Stepwise changes to a nanobody designed against cytidine deaminase

The target was cytidine deaminase, with the sequence: MAETEPAETASDEELLELARAARTGAYAPYSSFRVGAALGTADGRVFTGANVENASMPAGVCAERVAVPQAIMAGATELMVIAVAGDGDGPCLPCGICRQVLYEFSPALRVLATGVSGATAEFVLEHDLLPNAFGPADLR

The starting nanobody, numbered sequentially along its chain, was: QVQLQESGGGLVQAGGSLRLSCVASGRDFSAGNIVWFRQAPGKERKFVAAIVGPNYDAAESVKGRFTISRDNAKNTVHLQMNSLKPEDTAVYYCHSVATTDQRTYWGKGTQVTVSS

Computed backbone of the complex, before any changes:
């Protein structure tokens, strides 16, 4: 058996494909719409998530909100890039709640969005998705 | 450290079938989360099929033609590839994100060539 090495840092394309694969873990019986996320942190780790729905819809958890807490609990708090892949044809953007959750830890986070067609879009969170956001600096 | 080894590649005519295997070993491996990727010449690695816990799925381009399965007793994941087309030609890699260290692991790959 050949020895396998861990990757140094996942490329943007690798993160997008990992996000696509992460949809496999979704629990989406109500919407039938799966979303996967792959979050890359500065130390080269990758944390994946998929949406977990709930019969009480406000209790559902988005893919990003599955991935981020894992990174935080593992001590990988410098978030560099997140890829998000949905079952729709075009780029799957984070919802507003997820944008705020991401902003808490990394206003400069790069967000890569894709869908089943393969079209991709790239954003910088604080500039493109959540400008003029309320954040930790506002509470000091 | 996780060790991943692919096998079962080769040359096949269009319309044919191949069965790839990924054997995983190592003290930090989680056998429940194996993903197959492929890399065509000059392209990036693309998702093909995955098993994550009790769930499995395949990319739209291969749905209905490729089936992924797992043999936990042998710590092996298989990719059954039917109705092969020339565009399926690629190096096929198995991949794991190990739950114990949160690192990604790739096998060395196995070449699949589909002739027209």
């Amino acid at each position: 058996m050949a020895e396998t090495e861990p990757a140094e840092t996942a490329s943007d394309e690798e993160l997008l494909e990992l996000a696509r694969a992460a949809r496999t873990g979704a629990y989406a019986p109500y919407s039938s719409f799966r979303v996967g996320a792959a979050l890359g942190t500065a130390d080269g780790r990758v944390f994946t998530g998929a949406n977990v729905e709930n019969a009480s819809m406000p209790a559902g958890v988005c893919a990003e909100r599955v991935a981020v807490p894992q990174a935080i609990m593992a001590g990988a708090t410098e978030l560099m890039v997140i890829a998000v892949a949905g079952d729709g044809d075009g780029p799957c953007l984070p919802c507003g709640i997820c944008r705020q959750v991401l902003y808490e830890f990394s206003p400069a986070l790069r967000v890569l969005a894709t869908g089943v067609s393969g079209a991709t879009a790239e954003f910088v969170l604080e500039h493109d998705l959540l400008p003029n956001a309320f954040g930790p600096a506002d509470l000091r | 450290q996780v060790q991943l080894q692919e096998s079962g590649g080769g040359l096949v005519q269009a319309g044919g079938s191949l069965r790839l295997s990924c054997v995983a070993s190592g003290r930090d491996f989680s056998a429940g989360n194996i993903v197959w990727f492929r890399q065509a010449p000059g392209k990036e690695r693309k998702f093909v099929a995955a098993i994550v816990g009790p769930n499995y799925d395949a990319a739209e381009s291969v749905k209905g033609r490729f089936t992924i399965s797992r043999d936990n007793a042998k710590n092996t994941v298989h990719l059954q590839m039917n109705s092969l087309k020339p565009e399926d030609t690629a190096v096929y890699y198995c991949h794991s994100v190990a739950t114990t260290d949160q690192r990604t692991y790739w096998g060395k790959g196995t070449q699949v060539t589909v002739s027209s």

All structures and binding effects were predicted by computation, and none was measured.

Step 1. It would seem from the prediction that Q102G, in CDR3, left affinity for the target higher. The glutamine had rested against target R45 and F47, while its backbone hydrogen-bonded to that of V46 in a target strand. Glycine gave up the side-chain contacts but kept the backbone bond, and neighboring binder D101 gained a backbone-mediated hydrogen bond with target R45. Binder Q1 lost its contacts with target E3, and binder R103 its bond to target D43. Glycine's flexibility may have let the loop settle more closely along the strand. The swap was carried forward.

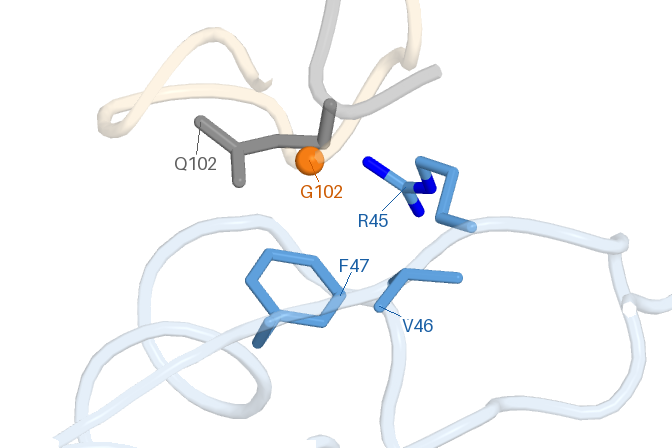
Q102G beside target R45, V46 and F47, with the old side chain in gray, the new one in orange and target residues in blue. Dashes in these pictures mark polar contacts in a single prediction; the discussion ignores those that don't recur across predictions.

Step 2. With P54T introduced in CDR2, the predicted affinity held about steady. Neither proline nor threonine made lasting contact with the target, which may explain why exchanging a rigid ring for a small polar side chain mattered so little. The best design so far kept P54.

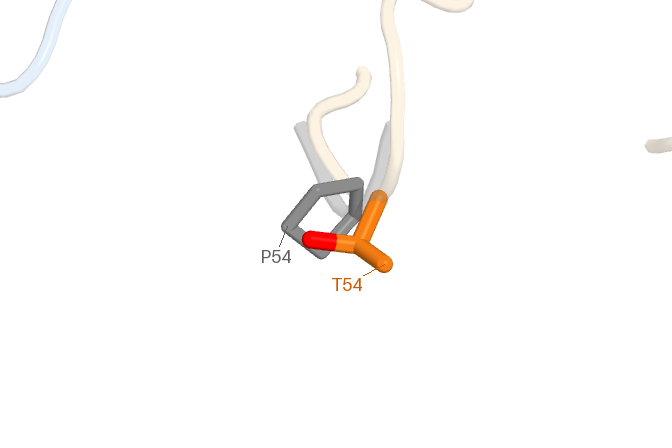
P54T, with no target residue close enough to be drawn.

Step 3. The D57L+T99S variant showed far poorer predicted binding, and no reliable complex could be modelled. In CDR2, D57 had lain against target T24 and formed a salt bridge with target R34, whereas T99 in CDR3 had only grazed target Q70. Leucine cannot pair with an arginine's charge, so loss of the bridge was a plausible cause, although neither swap was tested alone. Both were discarded.

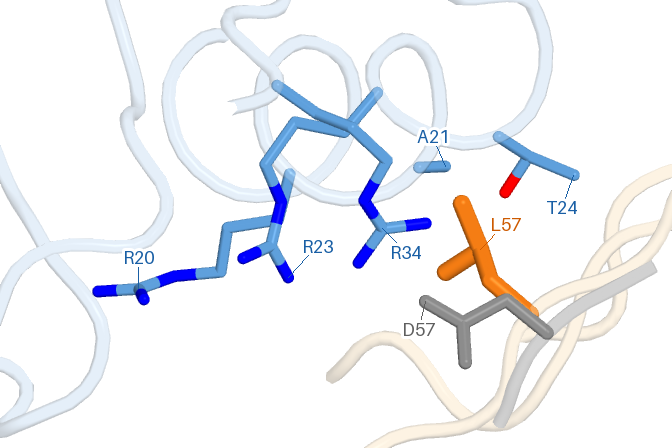
D57L, overlaid on the earlier design's pose, with target R20, A21, R23, T24 and R34.

Step 4. With G102P, the binder was predicted to grip the target far worse. Proline made contact with target F47, but the backbone bond to target V46 disappeared, as did the bond between binder D101 and target R45. Proline has no amide hydrogen to donate and restricts the backbone, so it probably prevented CDR3 from pairing with the target strand. G102 was retained.

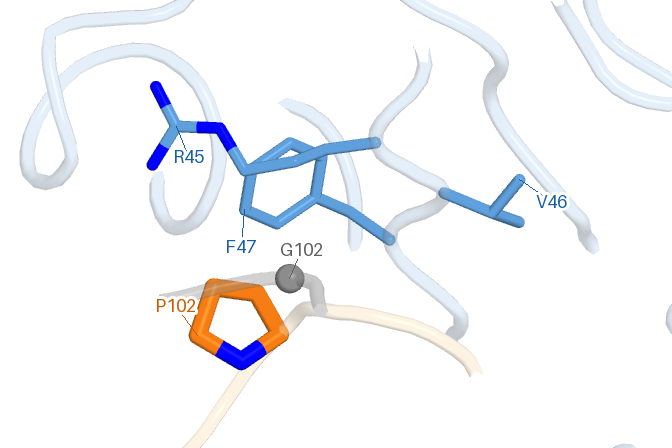
G102P beside target R45, V46 and F47.

Step 5. D57Q+T99Y gave a far looser predicted binder than the best design so far. Q57 still lay against target T24, and it hydrogen-bonded to that residue, to R34 and to the backbone of R20, but being neutral it formed no salt bridge. Y99 lost the threonine's faint contact with target Q70, while binder R103 came to rest against target R45. The added hydrogen bonds may have been a poor substitute for the charge pair, though the bulky tyrosine could also have been responsible. The pair was dropped.

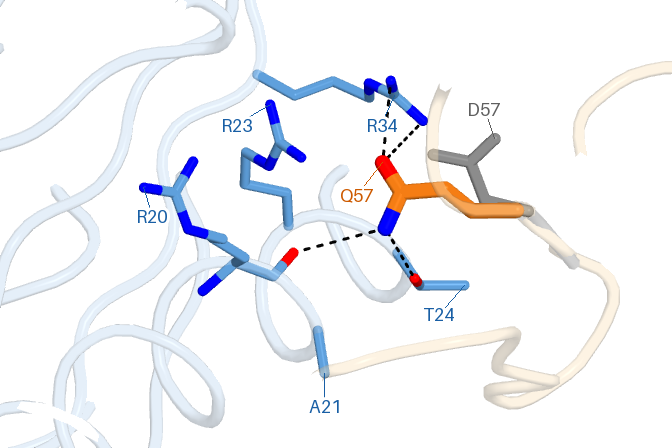
D57Q with target R20, A21, R23, T24 and R34.

Step 6. The model suggested that H95Y+T100I, both in CDR3, left affinity lower. Tyrosine sat against L18 of a target helix, as histidine had. T100 had just reached target A74, and isoleucine also brushed target F47 and Q70. Binder T104 gained a backbone bond with target A7. These contacts did not explain the decline, and neither swap was kept.

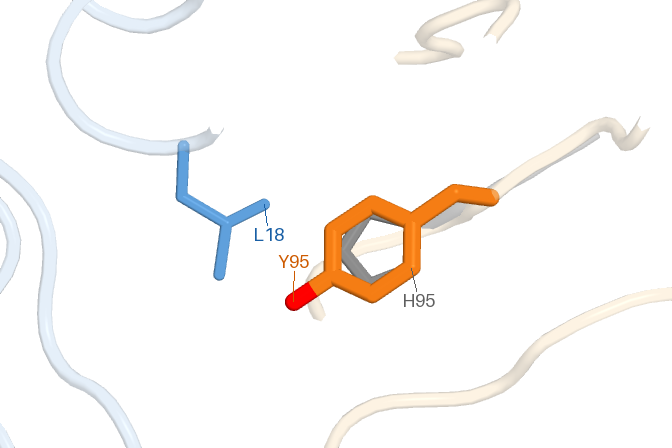
H95Y next to target L18.

Step 7. With P54T+T100S introduced, the computed affinity stayed about the same. Position 54 again had no stable contact, and serine at 100 skimmed target A74 as threonine had. Binder H95 lost its contact with target L18 at no evident cost. Both swapped positions appeared peripheral and tolerant of a small polar residue. The best design so far was unchanged.

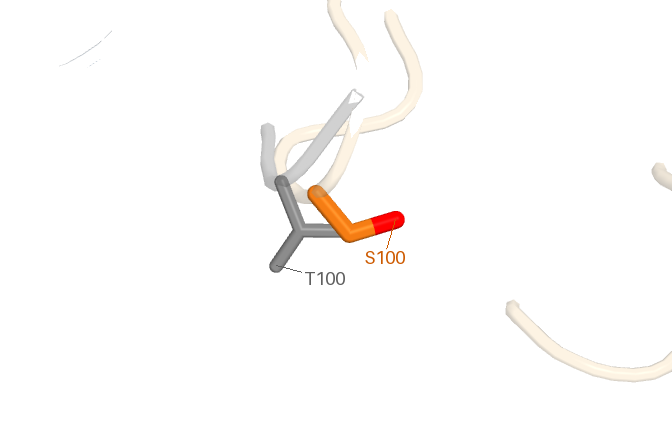
T100S, with no target residue near enough to be shown.

Step 8. The A50H+T99R variant showed much poorer binding in the prediction and could not be placed on the target with confidence. A50, in CDR2, had set its methyl group against T24 of a target helix, where a histidine ring may not have fitted. Arginine also brought length and charge to position 99, which had only light contact with target Q70. The two effects could not be separated, and both swaps were rejected.

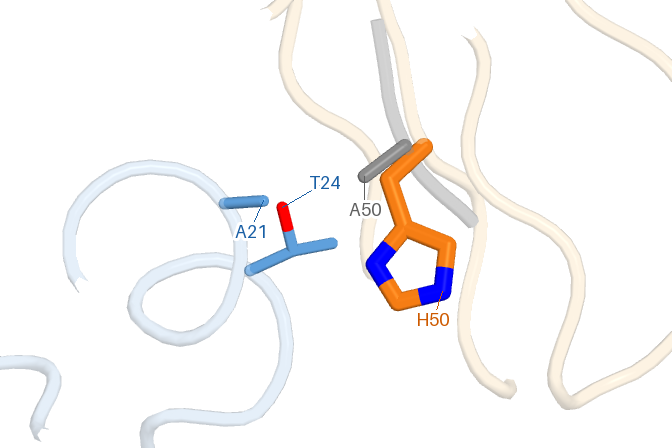
A50H beside target A21 and T24.

Step 9. With D57L+G102E, the binder was expected to grip the target far worse, and its position was again uncertain. Leucine removed the charge that had paired with target R34, and glutamate replaced the glycine whose backbone had bonded to target V46. D57L had now accompanied a large predicted loss with two different partners, which made it the common suspect, although reduced flexibility at 102 may have contributed. Neither swap was adopted.

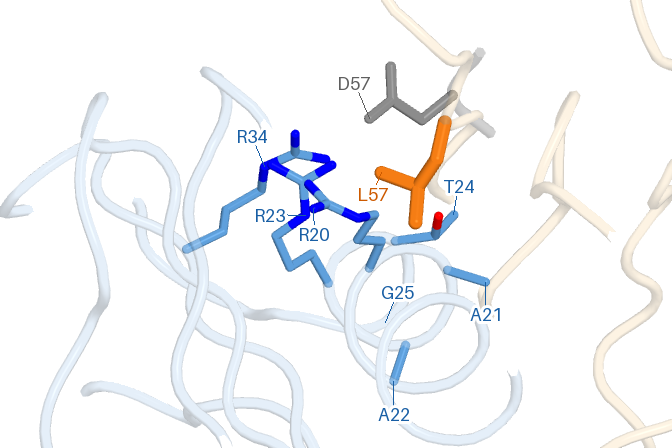
D57L, superimposed on the earlier design's pose, with target R34 and the stretch from R20 to G25.

Step 10. N55R+T99L produced a looser predicted binder than the best design so far. N55, in CDR2, had touched target T24 and hydrogen-bonded to its backbone. The longer arginine instead lay against target G25 and bonded to the backbones of G25 and A26, where the helix gives way to a loop. L99 grazed target Q70 much as threonine had, and binder L4 and Q5 gained bonds to target A2 and M1. Leaving T24 may have cost more than the new bonds returned, but the leucine's share was unknown. The pair was set aside.

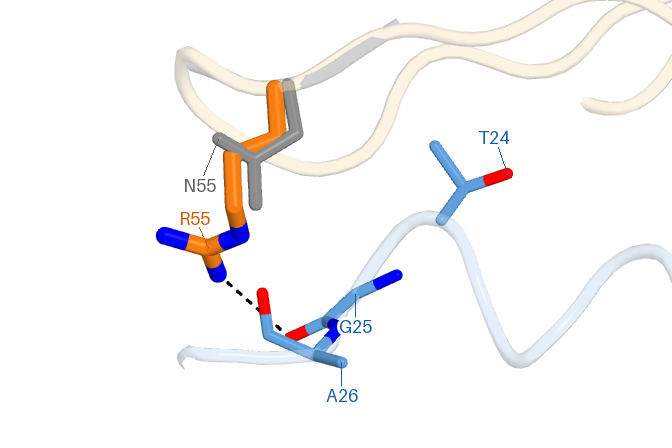
N55R with target T24, G25 and A26.

Step 11. It would seem that A50I left predicted affinity far lower, and no dependable binding arrangement emerged. This single swap isolated position 50, where alanine had sat against target T24. Together with the histidine variant in step 8, it suggested that the space against the helix was too shallow for a large side chain, even a nonpolar one. A50 stayed.

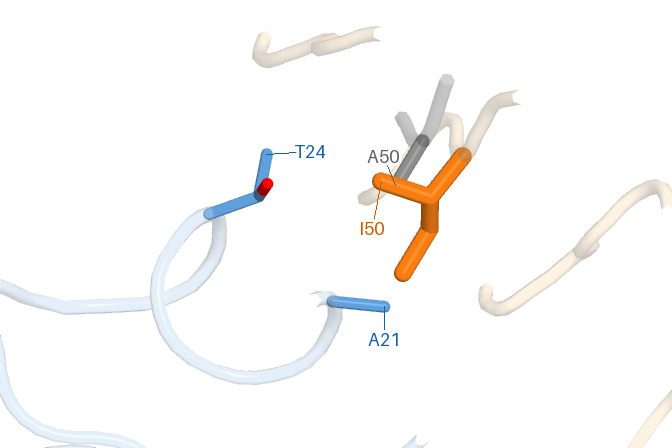
A50I beside target A21 and T24.

Step 12. With V35L introduced in CDR1, the modelled affinity fell. Both side chains rested on target A21, so the contacts alone did not account for the change. The longer leucine may have crowded a spot that valine already filled, and V35 was retained.

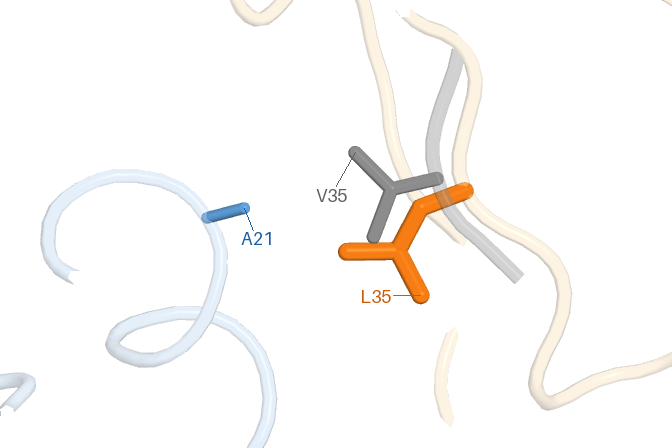
V35L next to target A21.

Step 13. The V97L+T104R variant, altered twice in CDR3, showed better predicted binding. V97 had only brushed target V46, whereas leucine settled against target A21. T104 had leaned on target V46. Arginine preserved that contact, extended to target A10 and E14, hydrogen-bonded to the backbones of target E8 and G44, and formed a salt bridge with E14. Binder R103 also came against target R45, bringing two positive charges together. A long, basic side chain seemed well suited to the acidic start of the target helix, but the credit could not be divided between the swaps. Both were carried forward.

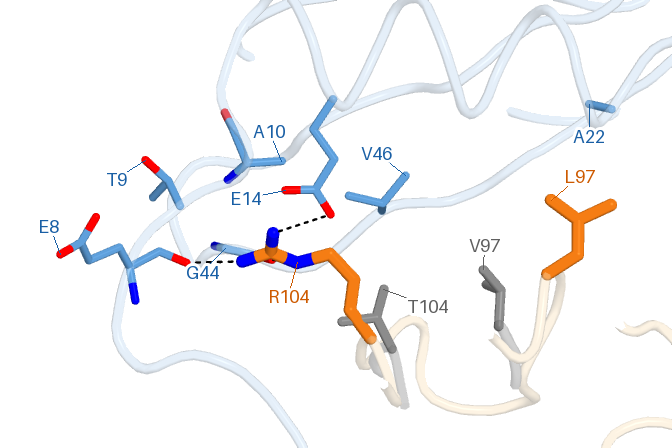
V97L+T104R with target E8, T9, A10, E14, A22, G44 and V46.

Step 14. With N55P+R103P, the binder was predicted to grip the target far worse, and no trustworthy complex was obtained. N55 had touched target T24 and bonded to its backbone. R103 had bonded to the backbone of target D43 and lain against target R45, despite their matching charges. Prolines could not supply those side-chain hydrogen bonds and may have distorted either loop, particularly beside the strand-pairing G102. Both swaps were discarded.

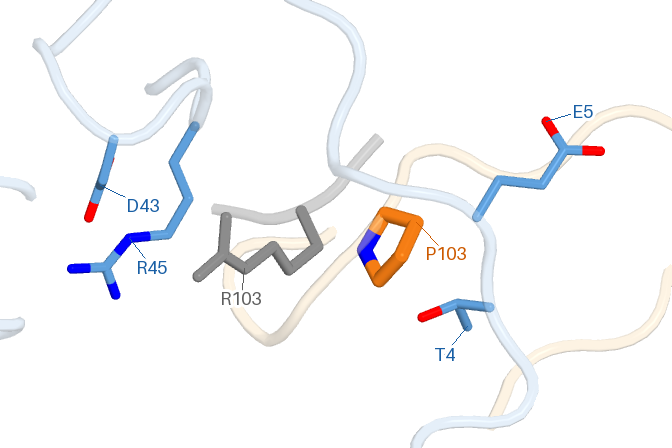
R103P with target T4, E5, D43 and R45.

Step 15. N33L, in CDR1, gave a tighter predicted binder than the best design so far. The asparagine had made no persistent contact, while leucine lightly touched target A21, A22 and T48. Binder F47 gained contacts with target E17 and R20, and binder A50 with target A21. Binder V52 drew away from target G25 and L97 from target A21, and the charge conflict between binder R103 and target R45 eased. Because leucine's own contacts were faint, it may have helped by offering a more nonpolar surface and reseating the helix. The swap was kept.

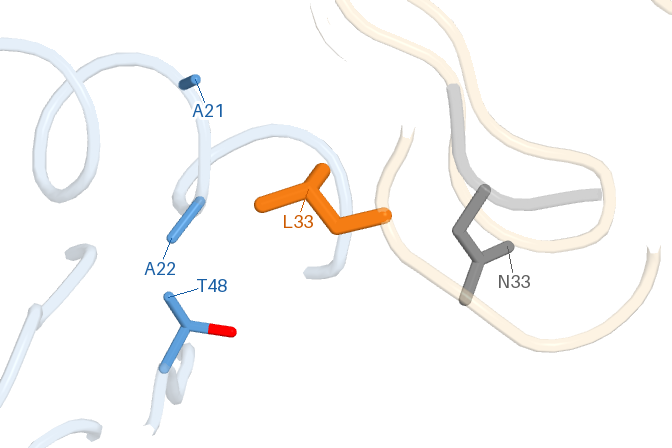
N33L with target A21, A22 and T48.

The best design overall carried N33L+V97L+Q102G+T104R. It was predicted to bind far better than the starting design, with a confidently modelled interface.

Its sequence was: QVQLQESGGGLVQAGGSLRLSCVASGRDFSAGLIVWFRQAPGKERKFVAAIVGPNYDAAESVKGRFTISRDNAKNTVHLQMNSLKPEDTAVYYCHSLATTDGRRYWGKGTQVTVSS

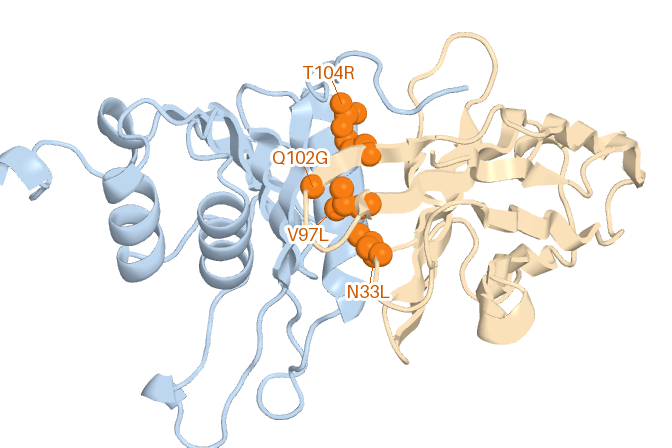
The whole final complex, with the target in pale blue, the binder in pale orange and the side chains that differ from the start as orange spheres.

For this target, the predictions favored a closely fitted, largely nonpolar surface against the helix running from E13 to G25. Binder V35 and A50 met target A21, with L33 at its edge, and framework F37 and F47 covered target E17, L18, R20 and A21. Along the adjacent target strand, the predictions favored glycine at binder 102 for backbone pairing with target V46, in a design where binder L97 lay against target V46 and T48.

Complementary charges bordered this surface: binder K46, which was never varied, paired with target E13 and E17, binder R104 with target E14, and binder D57 with target R34. The predictions favored keeping the acid at 57 and the short, hydrogen-bonding N55 against target T24, although these positions, like 97 and 104, were only changed in pairs. Binder 54 tolerated threonine, and 100 tolerated serine alongside it. The clearest things to avoid were added bulk at binder 35 or 50 and proline at 102. Every variant altering binder H95, T99 or R103 was also predicted to bind worse, but each carried another swap that could have been responsible.